The target is the oxidative damage protection protein from Gemmatimonadota.

Target sequence: MSDVTCVRCSQTRERMAAPPFRNALGDRIFDSICRTCWTEWLQHQTAVINHYGLDLRDPRAREFLTSQTETFLFGQPQS

Starting minibinder sequence: SLEEERRRLVREIAELFMKIMEVEDPREERRLVREWVRANRRLLRIVGDRERVLEEVKRYLREEYGVDDEDLEFAFYYYHYYVPQ

Predicted starting complex, target first:
Amino acid sequence: MSDVTCVRCSQTRERMAAPPFRNALGDRIFDSICRTCWTEWLQHQTAVINHYGLDLRDPRAREFLTSQTETFLFGQPQS
Amino acid sequence: SLEEERRRLVREIAELFMKIMEVEDPREERRLVREWVRANRRLLRIVGDRERVLEEVKRYLREEYGVDDEDLEFAFYYYHYYVPQ
Repeated sequence: MSDVTCVRCSQTRERMAAPPFRNALGDRIFDSICRTCWTEWLQHQTAVINHYGLDLRDPRAREFLTSQTETFLFGQPQS
Repeated sequence: SLEEERRRLVREIAELFMKIMEVEDPREERRLVREWVRANRRLLRIVGDRERVLEEVKRYLREEYGVDDEDLEFAFYYYHYYVPQ
């Protein structure tokens, strides 16, 4: 099994199938975040979108979500 | 065959997503999203992994429609928001 020692939950768990993004953030997530924590973020992301009424067609909304991804997984934005 | 169905679904999902990107009427968007969700769920049953499904569709969009990274990010967010776990 392909595992990762996750920096968010500190457990060694199954790794993601592929990086979620084709950039440095995606590589960092793939290298250091387990499937379980990624799935938790995706569930939280839906709640964030609904709470703020984000328009996914708006690049600014997507930029905000990227910042929220970094905070959730790593504890602070990477900007 | 299952492989033919997989390829057909990837094409269908990509074609629906291209229409979703251009739609302005909310009622038409909801109709397209329903069809797109249904096709994604069928593909998920064949592929068995949510992230692999998304990767196959993104690759198809890039290779066949030349969509840029911004549109692929749009695909990412739409997929995880609308296609249930």

All structures and binding effects here are computed, so they are presumably reasonable guesses, but none has been measured.

## Mutant 1: Phe76 to Ser

The takeaway for Phe76 to Ser, in the binder's fourth helix, is that predicted binding improves. The phenylalanine lies against target Phe21 and Trp38. Serine gives up Trp38, stays against Phe21 and hydrogen bonds to the backbone of target Pro20.

Binder Asp49 now reaches target Ala17, and binder Glu51 reaches target Met16 and Ala18, while binder Tyr77 loses target Gln45 and Leu56. The smaller side chain may let this target loop settle closer. This mutant becomes the template, the design on which further replacements are made.

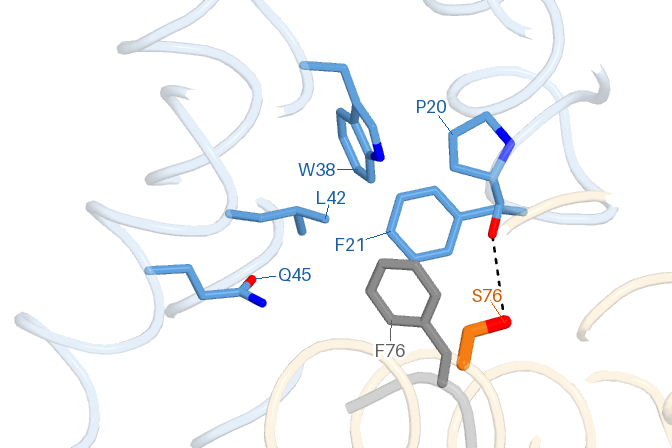
Phe76 to Ser near target Pro20, Phe21 and Trp38, with the old side chain gray, the new one orange and target residues blue. Throughout, dashed lines are the polar contacts of just the one model drawn; the discussion ignores those that don't recur across predictions.

## Mutant 2: Tyr77 to Phe

Relative to the template, Tyr77 to Phe makes the predicted interaction neither stronger nor weaker. Either ring, projecting from helix 4, rests against target Phe21, Arg62 and Leu65. Removing the hydroxyl costs the hydrogen bonds to target Thr66 and the Arg62 backbone. Meanwhile, binder Glu73 leaves target Phe21 and Arg22 to form a salt bridge with target Arg62. Either the hydroxyl contributes little or this new pairing offsets its loss. The template keeps Tyr77.

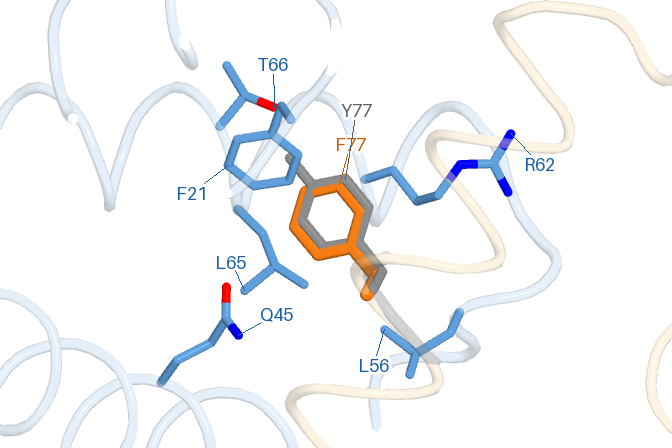
Tyr77 to Phe, shown with target Phe21, Arg62, Leu65 and Thr66.

## Mutant 3: Glu73 to Leu

Glu73 to Leu yields a binder that is expected to grip the target more firmly than the template does. This helix 4 glutamate touches target Phe21 and hydrogen bonds to the backbone of target Arg22. Leucine keeps only the Phe21 contact, but a nonpolar side chain probably suits that ring better than a carboxylate, which is costly to shield from water.

Binder Lys58 trades its contact with target Arg22 for a hydrogen bond to the target Pro20 backbone. Binder Tyr77 gains target Gln45 and a bond to the Thr66 backbone, while binder Phe74 loses target Leu56. Leu73 joins Ser76 in the template.

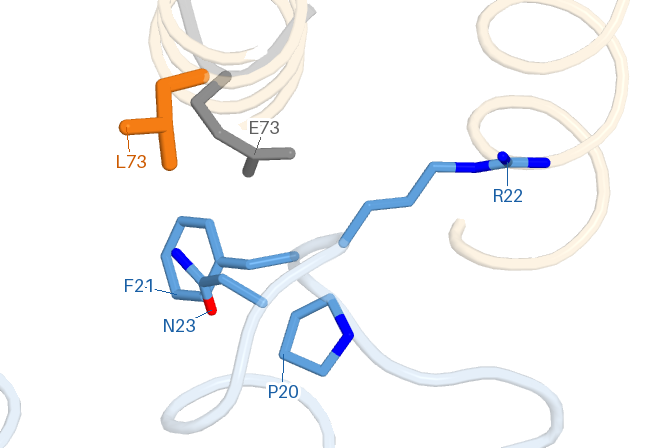
Glu73 to Leu beside target Pro20, Phe21, Arg22 and Asn23.

## Mutant 4: Tyr78 to Ile

If the binder takes on Tyr78 to Ile, its engagement with the target will likely be preserved. From helix 4, the tyrosine covers target Leu56 and Arg57, whereas isoleucine reaches only Leu56. Binder Val23 and Glu29 also lose some contact with Arg57, but binder Phe74 picks up Leu56. A branched hydrophobe seems sufficient here. With nothing gained, Tyr78 stays.

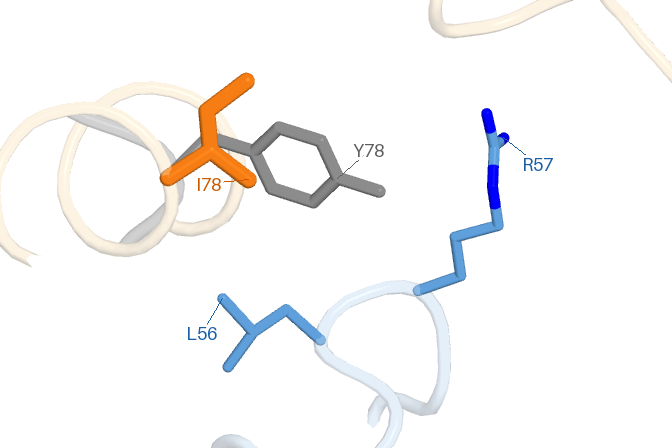
Tyr78 to Ile next to target Leu56 and Arg57.

## Mutant 5: Phe74 to Leu

Against the template, Phe74 to Leu is predicted to leave binding essentially unchanged. The phenylalanine, also in helix 4, touches target Arg57 and Arg62, and leucine retains just Arg62. Binder Tyr77 gains target Leu56, and binder Asp49 loses target Ala17. The ring's reach toward Arg57 appears dispensable. The template retains Phe74.

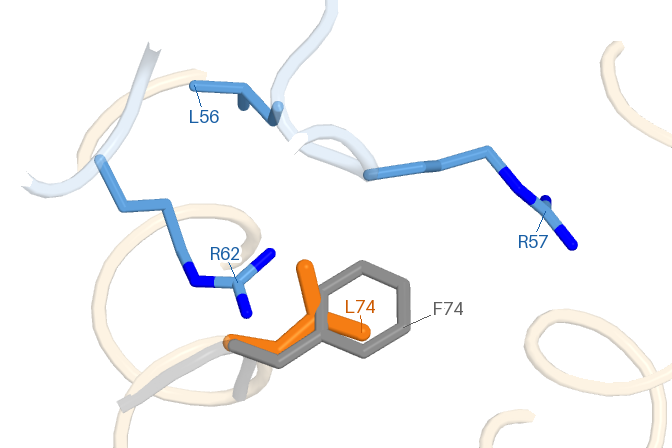
Phe74 to Leu among target Leu56, Arg57 and Arg62.

## Mutant 6: Met21 to Lys

For Met21 to Lys, the prediction is that binding holds steady. This helix 1 residue hydrogen bonds to target Arg57 through its own backbone, and lysine does the same. That would explain why even a positive charge is tolerated near the arginine. The replacement is not carried forward.

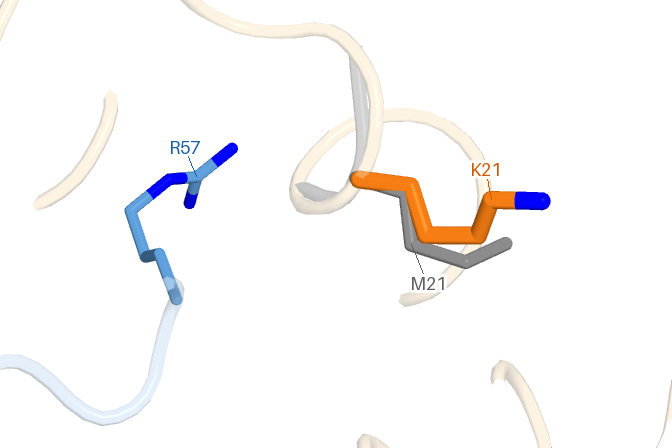
Met21 to Lys, with target Arg57.

## Mutant 7: Glu51 to Lys

Glu51 to Lys makes the modelled interaction far weaker than the template's. In helix 3, the glutamate nestles against target Met16, Ala18 and Pro20 and hydrogen bonds to target Trp38. With lysine, no bound arrangement can be predicted reliably, so there are no new contacts to compare. Lysine cannot accept a hydrogen bond from the tryptophan's ring NH, and it may be repelled by nearby target Arg35. Glu51 stays.

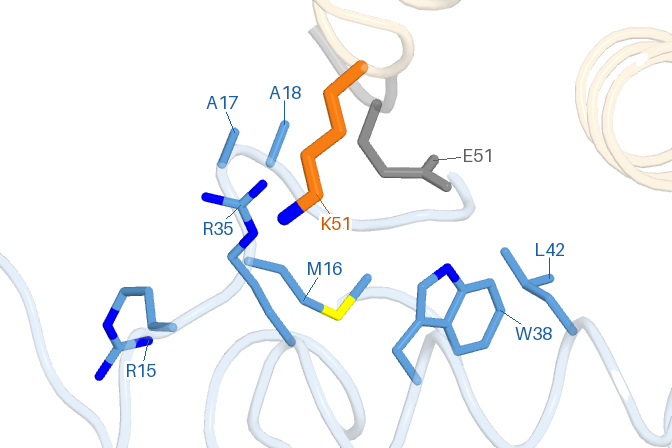
Glu51 to Lys near target Met16, Ala18, Arg35 and Trp38.

## Mutant 8: Glu22 to Ala

Glu22 to Ala gives a binder predicted to hold the target about as firmly as the template. At this helix 1 position, both residues only graze target Arg57. The glutamate forms no salt bridge with it, so removing the charge presumably costs little. The template is unchanged.

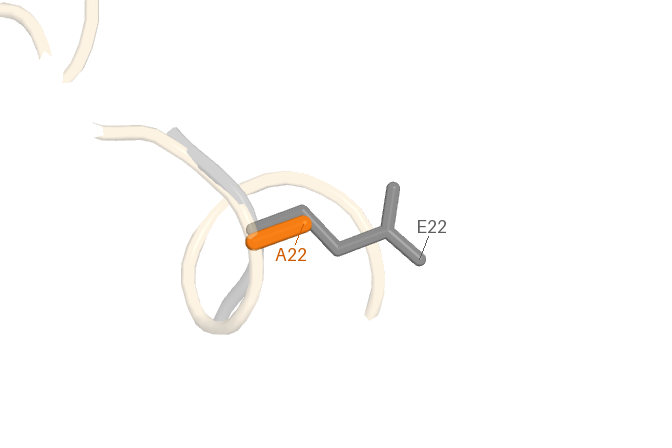
Glu22 to Ala, with no target residue near enough to be drawn.

## Mutant 9: Arg59 to Lys

With Arg59 to Lys in helix 3, the binder's engagement will likely be maintained. Both side chains are long and positive, and both make only marginal contact with target Arg22. A conservative change at the rim appears to have little to disturb. Arg59 remains in the template.

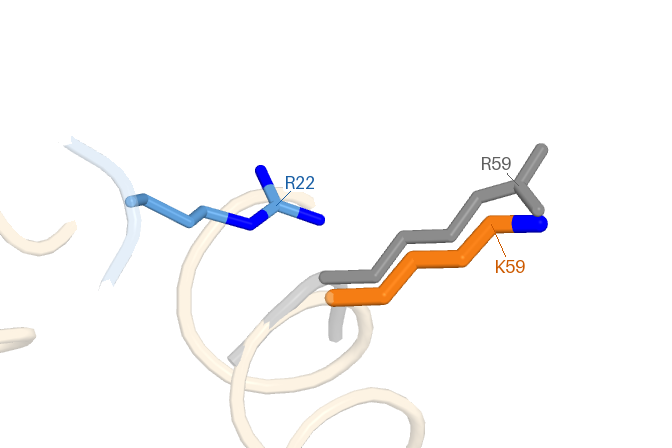
Arg59 to Lys alongside target Arg22.

## Mutant 10: Leu73 to Phe

Compared with the template, Leu73 to Phe is predicted to make a much poorer binder. Leucine sits against target Phe21, but the phenylalanine mutant has no dependable placement on the target. Pairing aromatic rings can be favorable, yet here the wider, rigid side chain may not fit where leucine does. Leu73 is kept.

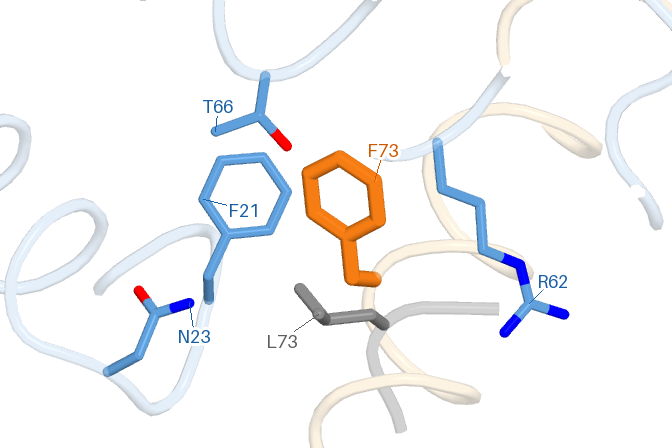
Leu73 to Phe, shown with target Phe21, Asn23, Arg62 and Thr66.

## Mutant 11: Arg50 to Val

The takeaway for Arg50 to Val is that computed binding deteriorates. The arginine, in helix 3, only brushes target Leu42, and valine has no consistent target contact. Elsewhere, binder Glu29 loses its packing against target Arg57, and binder Phe74 gains target Leu56.

These shifts do not explain the decline, since they also occur with Tyr78 to Ile at no evident cost. Valine's weaker preference for helices might play a part. The template keeps Arg50.

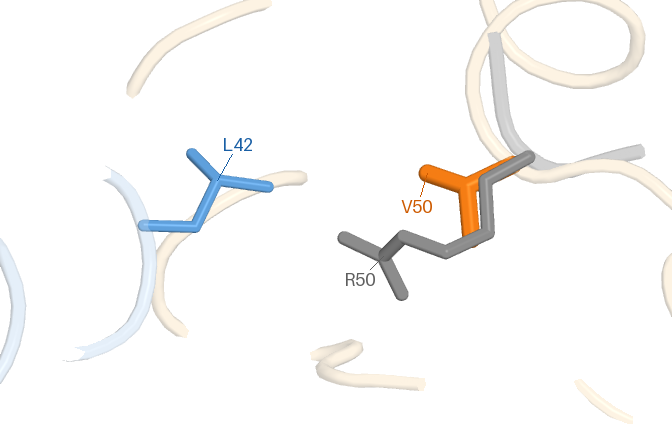
Arg50 to Val near target Leu42.

## Mutant 12: Tyr77 to Arg

Relative to the template, Tyr77 to Arg greatly weakens the predicted interaction. The tyrosine lies among target Phe21, Gln45, Arg62 and Leu65 and hydrogen bonds to Thr66. Arginine still touches Phe21 and Leu65 and bonds to target Gln45, Thr66 and Thr69, but it loses Arg62. Binder Phe74 gains target Leu56.

Since phenylalanine was tolerated in an earlier template, this site seems to value an uncharged ring over hydrogen bonds. A positive charge partly buried near target Arg62 is probably costly. Tyr77 stays.

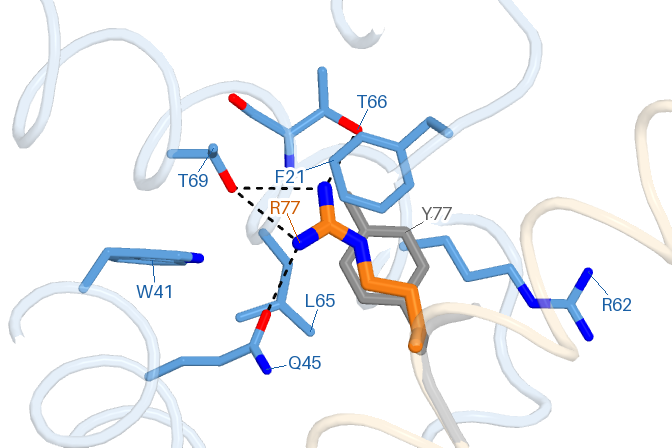
Tyr77 to Arg among target Phe21, Gln45, Arg62, Leu65, Thr66 and Thr69.

## Mutant 13: Tyr78 to Met

Tyr78 to Met yields a binder whose modelled grip is about as firm as the template's. Where tyrosine rests on target Leu56 and Arg57, methionine merely skims Leu56. As with isoleucine, binder Phe74 takes up Leu56 while binder Val23 and Glu29 lose some contact with Arg57. Binder Asp49 also loses target Ala17. Position 78 seems to contribute little that its neighbor cannot cover. The template is left as it is.

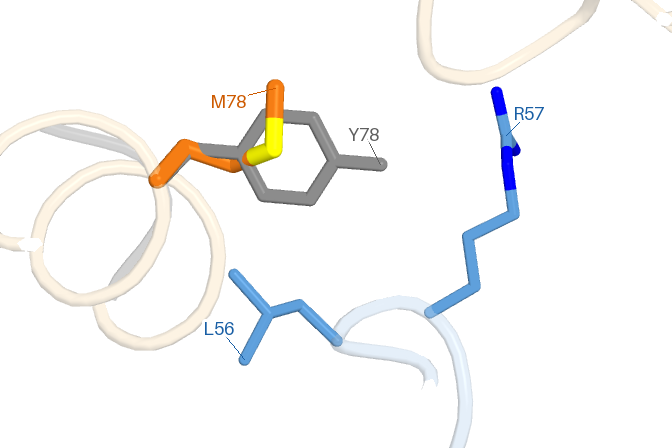
Tyr78 to Met beside target Leu56 and Arg57.

## Mutant 14: Glu70 to Tyr

If the binder takes on Glu70 to Tyr, its engagement will likely be severely impaired. This helix 4 glutamate forms a salt bridge with target Arg62, and without it the modelled complex is too uncertain to interpret. Losing the negative charge is a plausible cause, though the bulk of tyrosine could also contribute. Glu70 is retained.

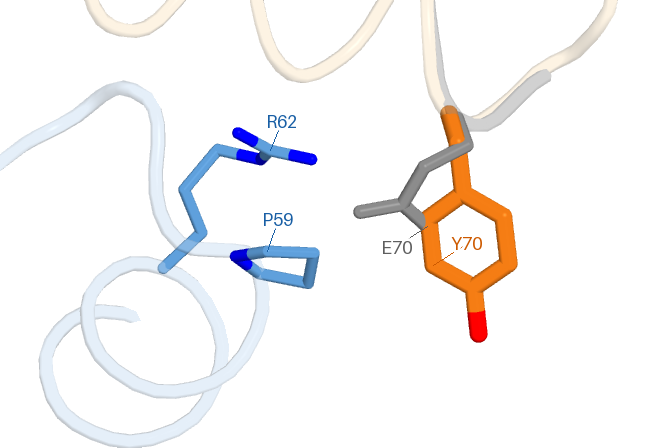
Glu70 to Tyr, overlaid on the template's pose, with target Pro59 and Arg62.

## Mutant 15: Tyr81 to Thr

Against the template, Tyr81 to Thr is predicted to leave a far poorer binder. Late in helix 4, the tyrosine spans target Thr46, Ile49 and Leu56 and hydrogen bonds to Asn50. Threonine keeps Ile49 and Leu56 but is apparently too short for the rest.

The other side of the interface loosens too: binder Asp49 loses target Ala17, and binder Glu51 loses target Ala18. Binder Lys58 gives up its bond to the target Pro20 backbone and ends up near the like charge of target Arg22. The large ring may help seat the whole binder. Tyr81 stays.

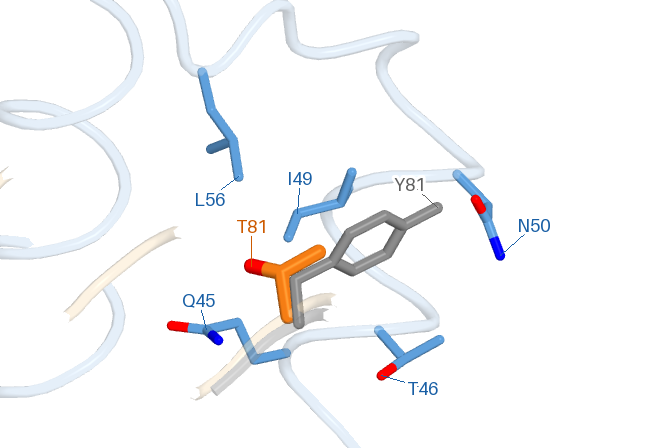
Tyr81 to Thr, with target Thr46, Ile49, Asn50 and Leu56.

## Mutant 16: Met21 to Val

With Met21 to Val, the verdict is that predicted binding holds steady. The binder's backbone still hydrogen bonds to target Arg57, and binder Leu72 gains a contact with target Arg22 to no clear benefit. Together with the lysine result, this suggests that the side chain at position 21 matters little. Met21 remains.

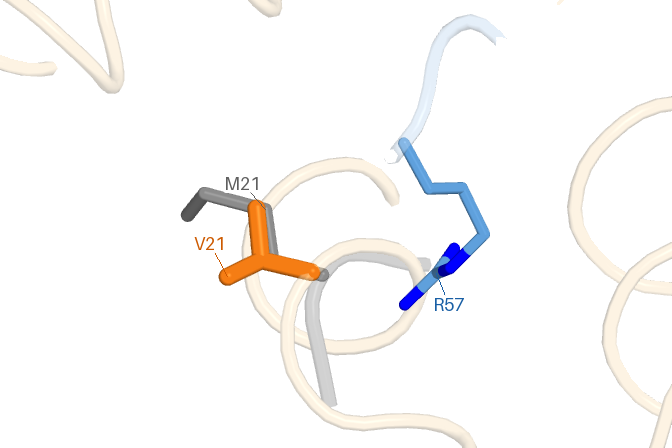
Met21 to Val next to target Arg57.

## Mutant 17: Glu29 to Met

Glu29 to Met makes the computed interaction much weaker than the template's. From helix 2, the glutamate both lies against target Arg57 and forms a salt bridge with it. Methionine preserves the packing but has no charge to offer. New contacts from binder Lys58 to target Arg22 and binder Phe74 to target Leu56 do not compensate. The charge pair therefore looks like the important part, and Glu29 is kept.

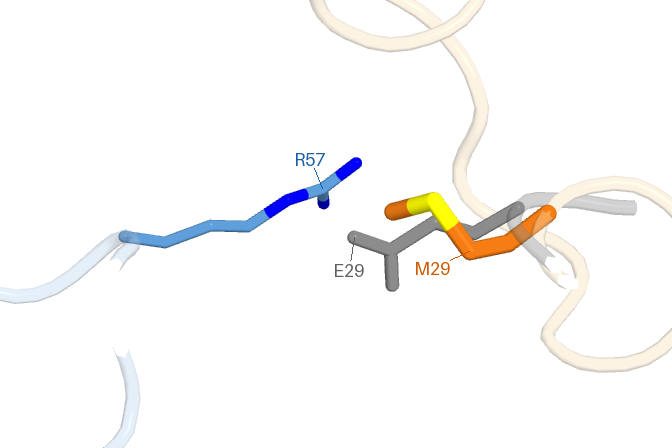
Glu29 to Met, shown with target Arg57.

## Mutant 18: Leu73 to His

Leu73 to His yields a binder expected to grip the target far less firmly than the template. Histidine still touches target Phe21, while binder Glu29 loses its packing on target Arg57 and binder Glu51 loses target Ala18. These small differences do not account for so large a drop. Given the phenylalanine result, a rigid ring may fit poorly here, and histidine is also more polar than leucine. The template keeps Leu73.

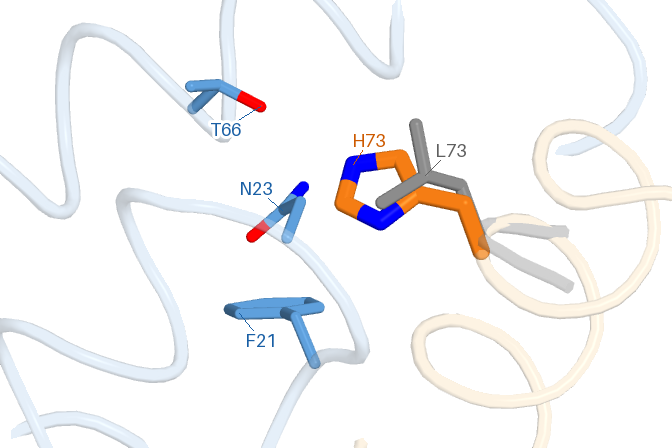
Leu73 to His near target Phe21, Asn23 and Thr66.

## Mutant 19: Arg52 to Trp

Should the binder take on Arg52 to Trp, its engagement will likely be greatly impaired. The helix 3 arginine has only glancing contact with target Met1, Ala17 and Ala18, and tryptophan makes no lasting contact.

The damage seems indirect. Binder Asp49 loses target Ala17 and its salt bridge to target Arg35, which pairs with binder Glu51 instead. Binder Met21 loses its backbone bond to target Arg57, while binder Phe74 gains target Leu56. The bulky ring may disturb the neighboring binder loop and shift the fit. Arg52 stays.

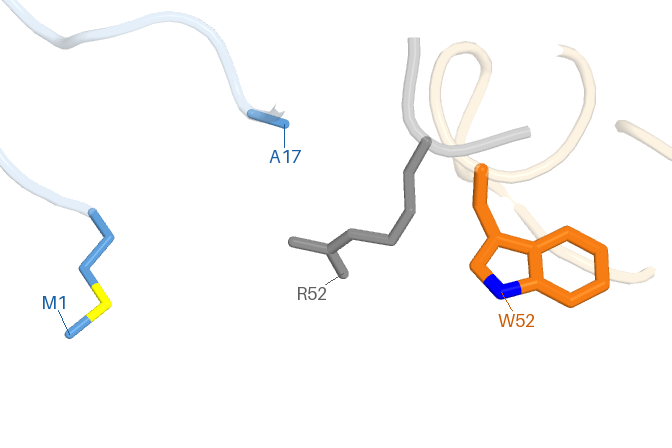
Arg52 to Trp beside target Met1 and Ala17.

## What the target wants

The best design carries Phe76 to Ser and Glu73 to Leu. It is predicted to bind far better than the starting design, with a confidently modelled interface.

Final sequence: SLEEERRRLVREIAELFMKIMEVEDPREERRLVREWVRANRRLLRIVGDRERVLEEVKRYLREEYGVDDEDLLFASYYYHYYVPQ

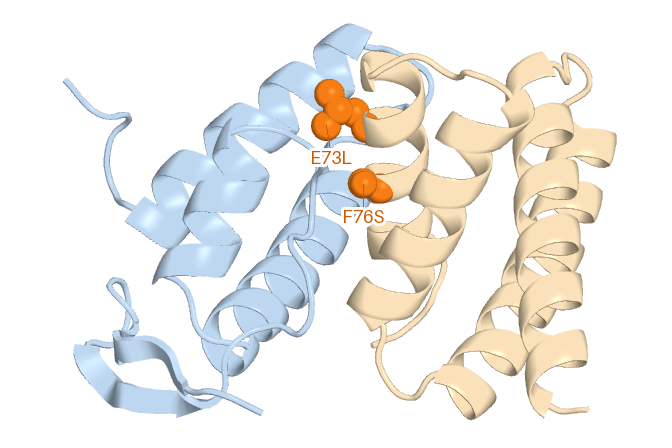
The final complex, with the target pale blue, the binder pale orange and the side chains that differ from the start as orange spheres.

The predictions favor a binder whose fourth helix carries the nonpolar center of the interface. They call for leucine at position 73 against target Phe21, and a small polar serine at 76 by the target Pro20 backbone. Position 77 needs an uncharged aromatic ring near target Leu65, and position 81 does best with tyrosine, which reaches from target Leu56 to Asn50. Binder His80 also touches target Phe21, Trp38 and Leu42, but is untested.

Around this center, the predictions favor acidic binder residues: Glu29 for target Arg57, Glu70 for target Arg62 and Glu51 for target Trp38. Binder Asp49 pairs with target Arg35, though no mutant tests it directly. Binder positions 21, 22, 59, 74 and 78 tolerate the replacements tried, without a predicted gain.

The changes to avoid, by these predictions, are rings at binder positions 73 and 76, positive charge at 51 or 77, a short side chain at 81, and loss of the acids at 29 and 70. Binder Arg50 and Arg52 also deserve caution: they scarcely touch the target, yet the hydrophobic replacement tried at each lowers predicted binding.